Mutating a minibinder against a streptococcal DUF5082 protein

The target was a DUF5082 domain-containing protein from Streptococcus.

Target sequence: MGKIVDNEIYAQNARNCQINGDQKKQEADNAGAKIERLNAAKKILEEQLVLLNGKIDGAEKFFNGSAGDWKGDLKNECKFHFERGIKNLSEMENNYQDTLKNINGELVKLKASQIDLLGAAQSFWDQAQSWWNSIQ

Starting binder sequence: MTNEEFLEEMRKDMKESHKIFKEKRDKGDDSKNPSKSGELYKEFVNKAKEILYILKVLEKIEDTEVFEEVRDDLKENEDNKEELEDE

Here is the predicted structure of the unmutated complex.
């Protein structure tokens, strides 16, 4: 068997390691793209929930503060419906907070997976370089 | 309660508040200062509209492809848990 056959084996091993490394990199890039999309969704959701809480608080302060001397059947009807709405808004906010918790959990998993995949890609690329270096 | 059911309840509550305002206006305001009470009611309606606008934005965010992916991932996790319970 000569050096030519050995070099062909080494080159094939190097190419196989490069393919495996490239596949791990593609998987890492896919995780990275999902991380970017989830971060964008999280940011918008957080911003809207902050605005919602601010508007709820402003409306509560309206009834208890600046409209504190507002009296009569019209005021009482408005306050009754607003207080019912606040209860429903609290349930909706809790549901969105659960969604944020789930997004955060998925982000933790994806970031850990991305790091592991990039490490695997680098390990395969290092092995490919070792095979290339073995060629006479 | 689903987010769609919640939004429908909020819309119904705001429509009922508007109906009550029209009925009280037509029968006269029973406050000491009807013009002030009308102004304060309009301010309340504006605050309610601001809340409804935020809810509409949240509804549109849920319709985006990104939120569909999150819901699909959550649904897959829920199905895996239920396989253990079906035994």
């Amino acid at each position: 068997m000569g050096k030519i056959v050995d070099n062909e084996i080494y080159a094939q091993n190097a190419r196989n390691c490069q393919i495996n490394g490239d596949q791990k990199k593609q998987e890492a890039d896919n995780a990275g793209a999902k991380i970017e999309r989830l971060n964008a969704a999280k940011k918008i959701l957080e911003e809207q929930l902050v605005l919602l809480n601010g508007k709820i608080d402003g409306a509560e302060k309206f009834f208890n503060g600046s409209a504190g001397d507002w009296k009569g059947d019209l005021k009482n009807e408005c306050k009754f419906h607003f207080e019912r709405g606040i209860k429903n808004l609290s349930e909706m906010e809790n549901n969105y907070q659960d969604t944020l918790k789930n997004i955060n959990g998925e982000l933790v998993k994806l970031k850990a997976s991305q790091i592991d995949l990039l490490g695997a890609a680098q390990s395969f690329w290092d092995q490919a370089q070792s095979w290339w270096n073995s060629i006479q | 309660m689903t987010n769609e059911e919640f939004l429908e309840e909020m819309r119904k509550d705001m429509k009922e508040s508007h109906k009550i305002f029209k009925e009280k206006r037509d029968k006269g305001d029973d406050s000491k200062n009807p013009s002030k009470s009308g102004e304060l009611y309009k301010e309340f309606v504006n605050k309610a509209k601001e809340i409804l606008y935020i809810l509409k934005v949240l509804e549109k965010i849920e319709d985006t492809e990104v939120f569909e992916e999150v819901r699909d991932d959550l649904k897959e996790n829920e199905d895996n848990k239920e396989e253990l319970e079906d035994e």

Every structure and binding outcome here was predicted by computation, not measured.

1. D13Y, in helix 1 of the binder, was predicted to be neutral. The aspartate had formed a salt bridge with target R84, whereas the tyrosine hydrogen-bonded to that arginine and lay against both it and target H81. The added surface contact may have roughly paid for the lost charge pairing. The starting design remained the current lead.

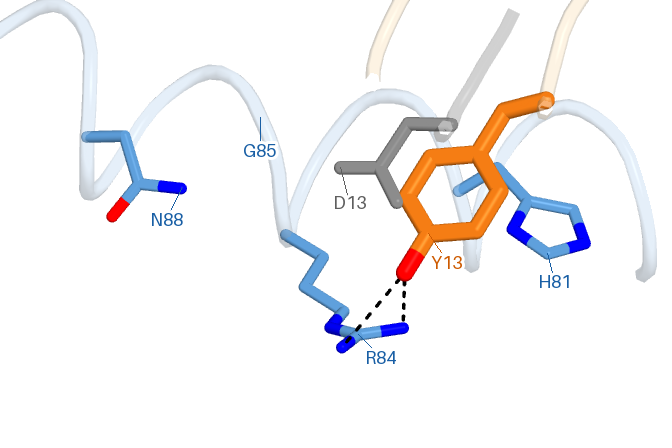
D13Y with target H81, R84, G85 and N88, showing the old side chain in gray, the new one in orange and target residues in blue. Dashes in these pictures mark polar contacts in a single prediction; the discussion ignores those that don't recur across predictions.

2. I61V, in helix 2, left predicted binding about the same and was not kept. Valine is one carbon smaller than isoleucine but still reached target I44, which suggests that the extra carbon contributed little. New contacts elsewhere, from binder N3 to target M92 and binder D13 to target H81, brought no net advantage.

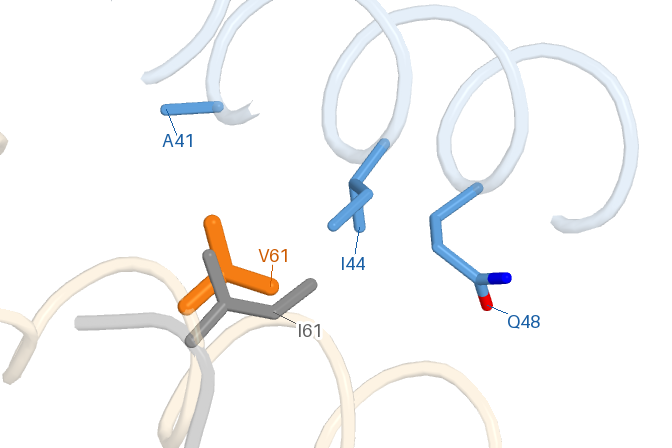
I61V shown with target residues A41, I44 and Q48.

3. L40Y, also in helix 2, was predicted to strengthen binding. The leucine had rested against target F62 and the target loop residues A67 and W70. Tyrosine kept those partners and extended to target D69, with which it formed a hydrogen bond. A ring with a polar tip plausibly suited this spot, where aromatic side chains bordered an acidic one. This variant became the current lead.

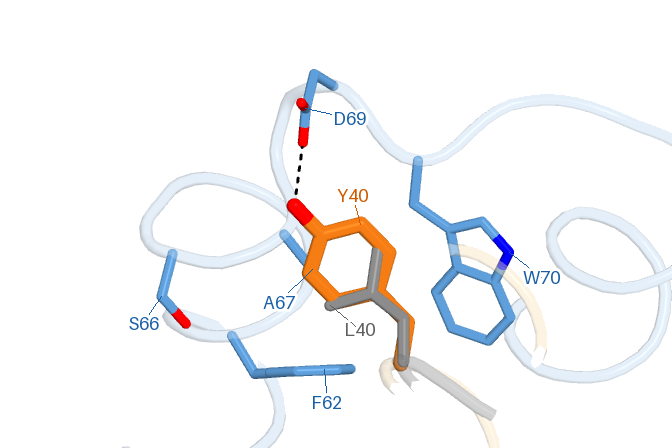
L40Y among target residues F62, S66, A67, D69 and W70.

4. The calculation was indifferent to E62W in helix 2. The glutamate had touched target Y96 and hydrogen-bonded to it, while the tryptophan gave up that partner and leaned on target T99. Trading a polar interaction for a bulky contact nearby seems to have been an even exchange, and the binder kept E62.

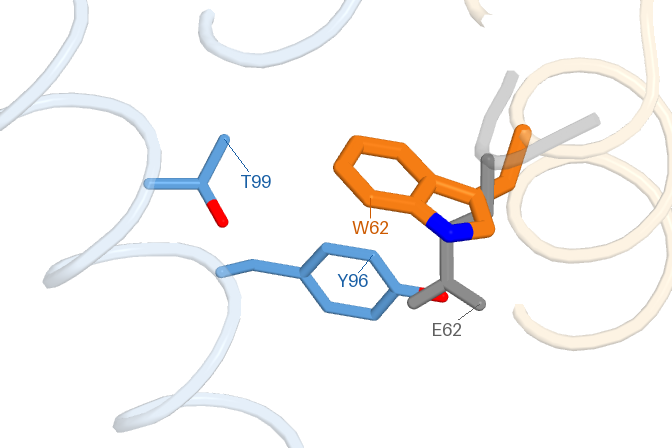
E62W alongside target residues Y96 and T99.

5. D13E, in helix 1, was favored by the calculation. Longer by one methylene, glutamate preserved the salt bridge to target R84, added a hydrogen bond to target H81 and settled against target H81, R84 and G85. Since tyrosine had been neutral here, the benefit probably came from combining reach with negative charge. Other contacts shifted too: binder N3 met target Y96 and binder M14 met target F82, while binder M10 and L55 lost touch with target L89. D13E joined L40Y in the current lead.

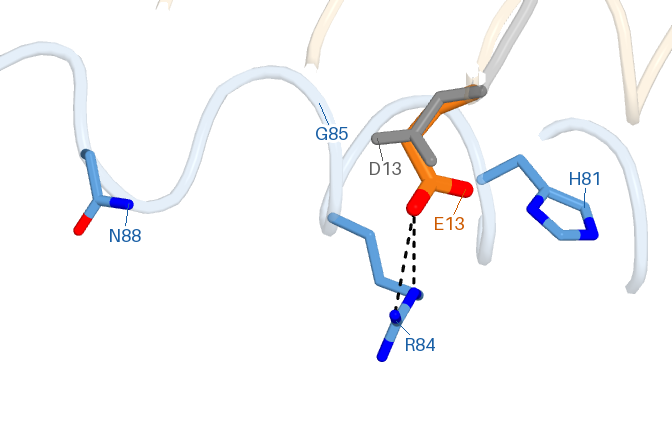
D13E with target residues H81, R84, G85 and N88.

6. Predicted binding was weaker with F67Y, in helix 3. The phenylalanine had nestled against target A41, L45 and T99, but the tyrosine left that patch and only grazed target Y96. Elsewhere, binder I51 replaced binder M14 against target F82, and binder N3 gained a hydrogen bond to target Y96. The largely nonpolar patch probably could not accommodate a hydroxyl, which needs both room and a polar partner. The binder retained F67.

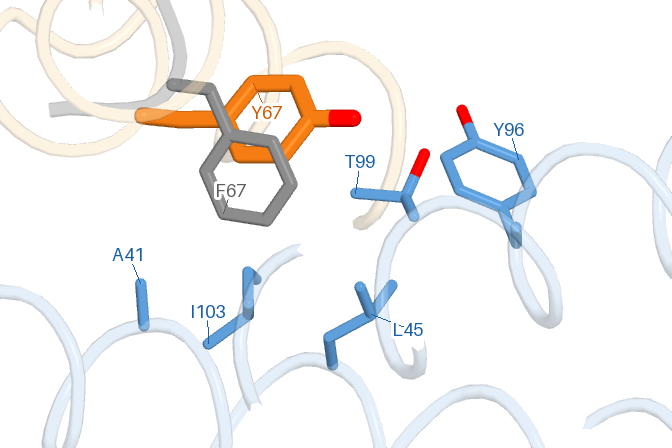
F67Y with target residues A41, L45, Y96, T99 and I103.

7. E16D, in helix 1, was predicted to be neutral and was not carried forward. The shorter acid still lay against target H81, so side-chain length appeared to matter less here than at binder position 13. A distant salt bridge between binder D73 and target K34 disappeared without an evident net cost.

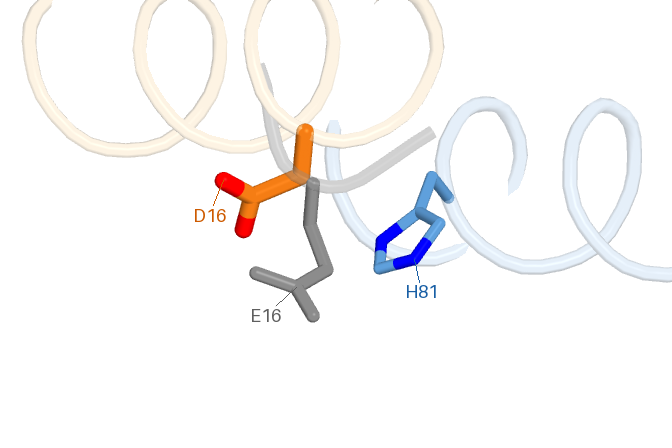
E16D next to target residue H81.

8. Y40L, which restored the original helix 2 residue, made no appreciable difference to predicted binding. Leucine held on to target F62 and W70 but lost target A67 and D69, including the hydrogen bond. Meanwhile, binder F44 picked up target W70 and binder V66 picked up target L38. Those gains may have compensated, and tyrosine's earlier advantage may have depended on the surrounding sequence, which now included D13E. The current lead kept Y40.

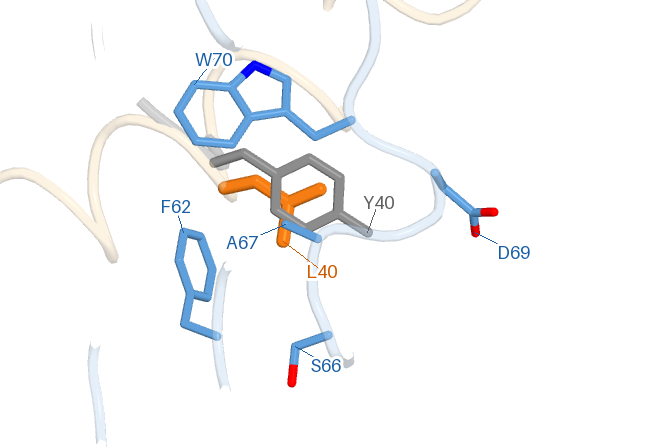
Y40L among target residues F62, S66, A67, D69 and W70.

9. S17A, in helix 1, was predicted to be beneficial. Serine and alanine both made only glancing contact with target C78 and H81, and the one gain was far away, between binder V66 and target L38. The contacts therefore did not readily explain the result. Alanine favors helices more than serine does and has no hydroxyl to desolvate, either of which might have helped. The mutation was added to the current lead.

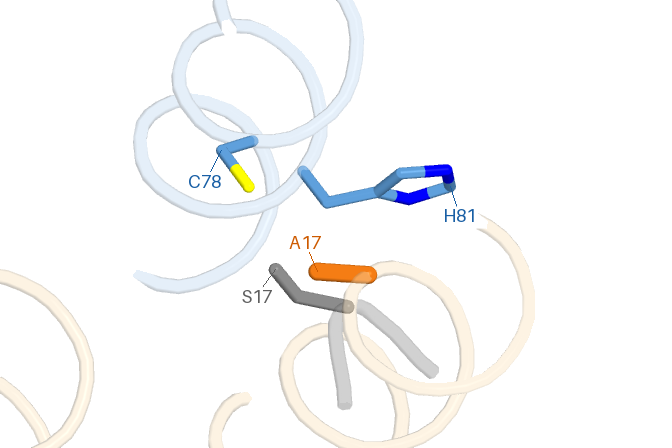
S17A shown with target residues C78 and H81.

10. Y40F, in helix 2, was strongly disfavored by the calculation and was discarded. Without the hydroxyl, the ring still met target F62 and A67 but lost target W70 and D69, along with the hydrogen bond. Neighboring binder Y41 also came away from target W70 and L74, and binder V66 from target L38. The missing hydrogen bond alone was an unlikely cause, because leucine had lacked it too and been tolerated. Leucine had preserved contact with target W70, however, so the wider loss around that tryptophan seemed the better explanation.

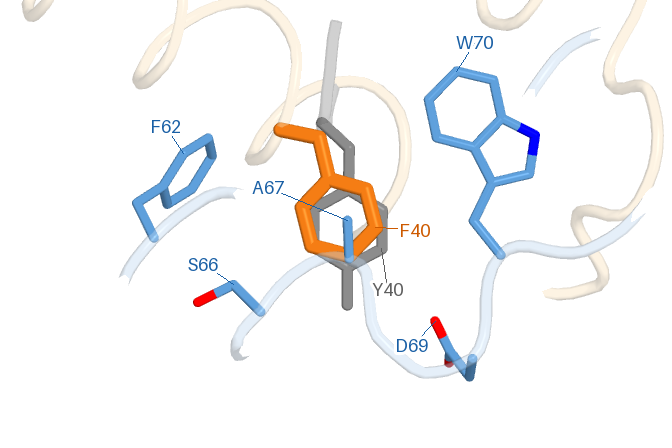
Y40F with target residues F62, S66, A67, D69 and W70.

11. I51L, in helix 2, was predicted to weaken binding sharply. Both isomers touched target K55, and leucine also reached target F82, so no lost contact accounted for the drop. Moving the side-chain branch outward may have spoiled a close steric fit, although that was only a guess. Isoleucine stayed in place.

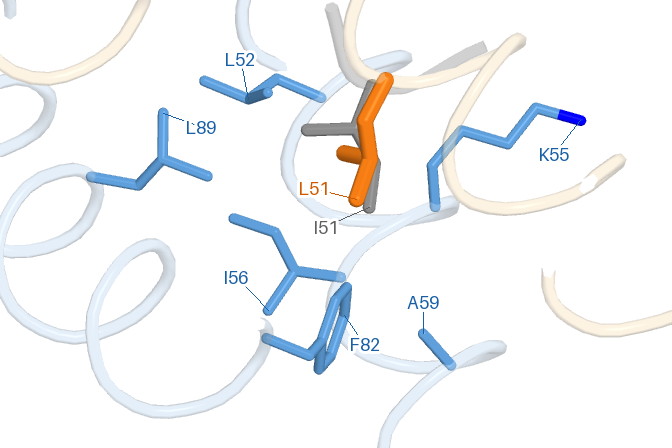
I51L among target residues L52, K55, I56, A59, F82 and L89.

12. L55H, a turn further along helix 2, was predicted to be highly deleterious and was dropped. The leucine had made a hydrophobic contact with target L52. The histidine variant could not be placed reliably on the target, so its contacts could not be interpreted. A polar imidazole was presumably a poor match for this greasy part of the interface.

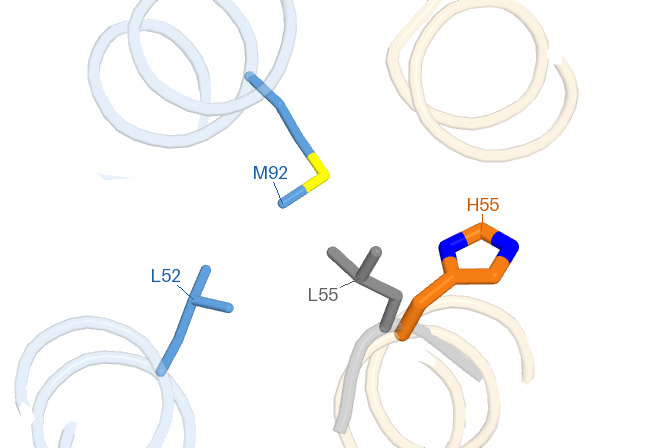
L55H shown with target residues L52 and M92.

13. The calculation disfavored D73S, in binder helix 3. The aspartate had sat close to the similarly charged target E106, and serine removed that apparent repulsion while making almost no contact with the glutamate. These contacts did not explain the loss. The acid may have been useful near target K34, although its salt bridge to that lysine had vanished harmlessly in variant 7. The binder kept its aspartate.

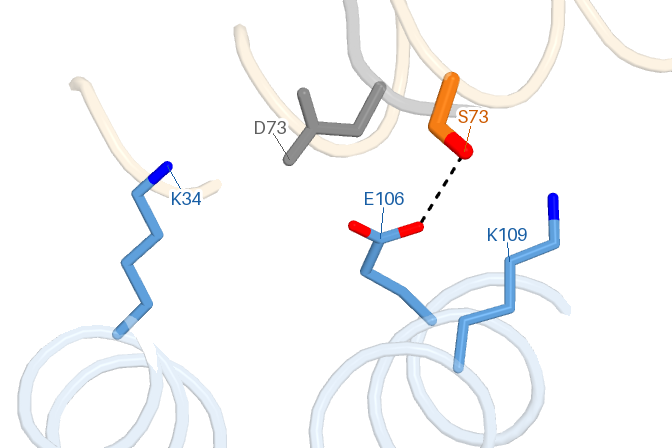
Binder mutation D73S with target residues K34, E106 and K109.

14. Predicted binding was stronger with M10F, in helix 1. In the current lead, methionine had contacted only target G85, whereas phenylalanine covered target F82, G85 and I86. Binder M1 also gained contact with target E91. Glycine leaves a hollow on a helix surface, and the ring likely filled it while reaching the hydrophobic side chains around it. This variant became the current lead.

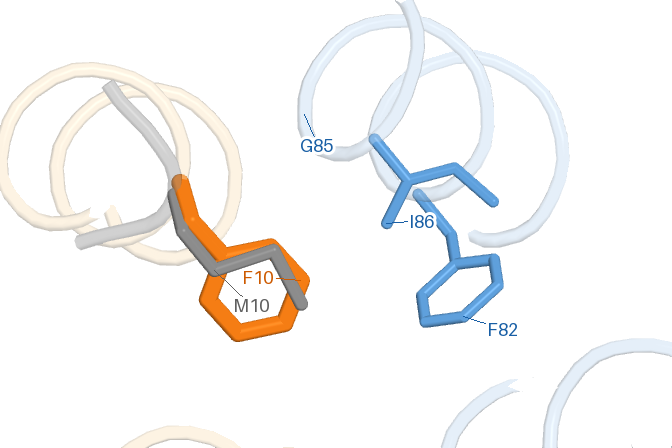
M10F with target residues F82, G85 and I86.

15. S31D, in the binder loop between helices 1 and 2, was predicted to be neutral and was not adopted. Serine had merely brushed target K71, and aspartate found no consistent partner. An acid near a lysine can look like a ready salt bridge, but these loop residues were perhaps too exposed or mobile to form one.

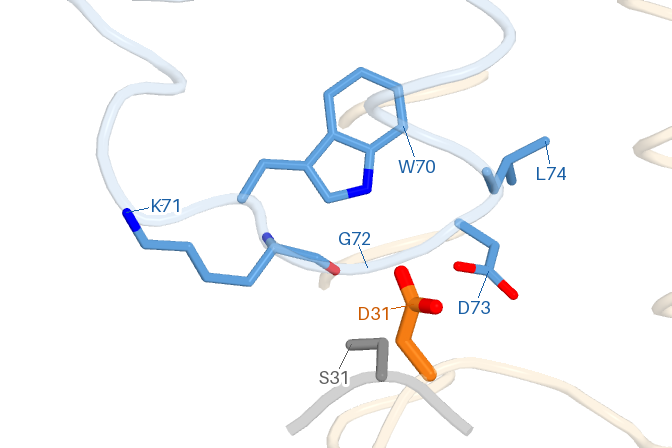
S31D with target residues W70, K71, G72, D73 and L74.

16. F6K, in helix 1, made predicted binding much weaker. The phenylalanine had been seated among target I86, N88, L89 and M92. Lysine retained target N88 and M92 and reached target E91, but abandoned the hydrophobic I86 and L89. Binder M1 also lost its contacts with target N88 and E91, including a backbone hydrogen bond. New contacts from binder N3 to target M92, and from binder L55 to target L89 and M92, did not make up the difference. A flexible, charged chain was probably a poor substitute for the ring on this nonpolar surface, and F6 stayed.

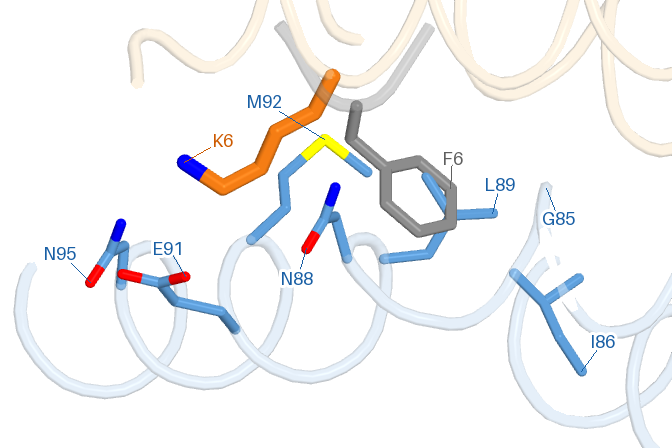
F6K among target residues I86, N88, L89, E91 and M92.

17. E50Q, in helix 2, was neither favored nor disfavored by the calculation. Glutamine stayed against target K55 and replaced the salt bridge with a hydrogen bond. A neutral polar partner apparently served that lysine about as well as a charged one. The current lead retained E50.

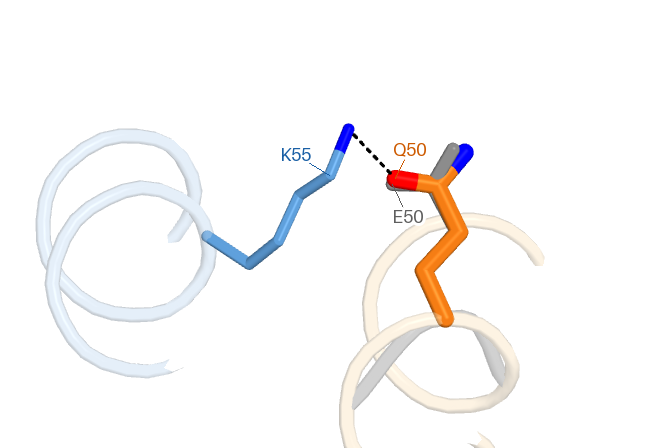
E50Q next to target residue K55.

18. E43V, also in helix 2, left predicted binding essentially unchanged and was not kept. Either side chain lay against target F62, although with valine present, binder F44 lost its own contact with that ring. The aliphatic stem of glutamate may already have supplied the nonpolar surface that was useful here.

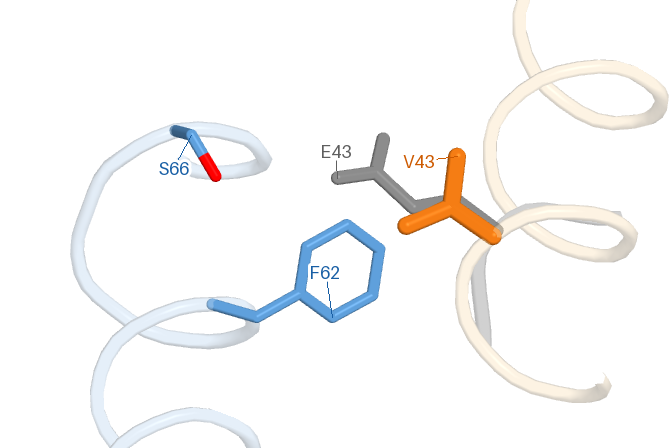
E43V shown with target residues F62 and S66.

The best design overall was variant 14, which carried M10F+D13E+S17A+L40Y. The calculation favored it by a wide margin over the starting design, and its interface was modelled with confidence.

Its sequence: MTNEEFLEEFRKEMKEAHKIFKEKRDKGDDSKNPSKSGEYYKEFVNKAKEILYILKVLEKIEDTEVFEEVRDDLKENEDNKEELEDE

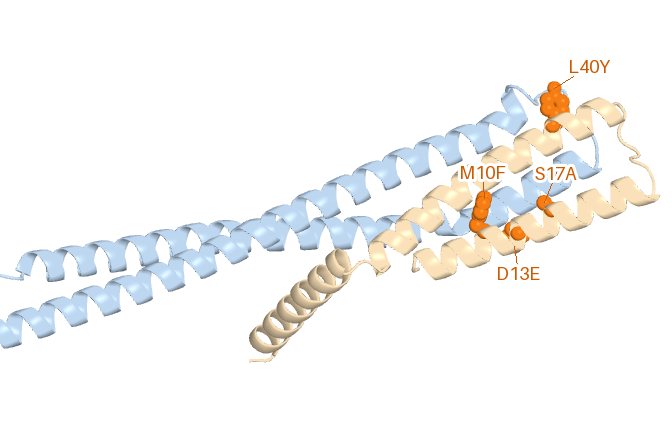
The whole final complex, with the target in pale blue, the binder in pale orange and the side chains that differ from the start as orange spheres.

Taken together, the predictions favored a binder whose helix 1 covered the target helix running from H81 to M92. That meant phenylalanine at binder position 6 against target I86, L89 and M92, and another at position 10 over target G85 and its hydrophobic neighbors. Position 13 did best with glutamate, an acid long enough to engage both target H81 and R84, and position 17 did better with alanine than with serine.

On binder helix 2, the predictions favored tyrosine at position 40, spanning target F62, D69 and W70, although leucine matched it in one background. They also favored isoleucine at 51, near target K55, I56 and F82, and leucine at 55 against target L52. On helix 3, they preferred phenylalanine at 67, against target A41 and L45, and aspartate over serine at 73.

The mutations to avoid, by these predictions, were those that put charge or polarity into the hydrophobic contacts, as F6K, L55H and F67Y did. Conservative swaps were not automatically safe either, since Y40F and I51L were both heavily disfavored. Binder positions 16, 31, 43, 50, 61 and 62 each tolerated the one substitution tried, with no predicted gain.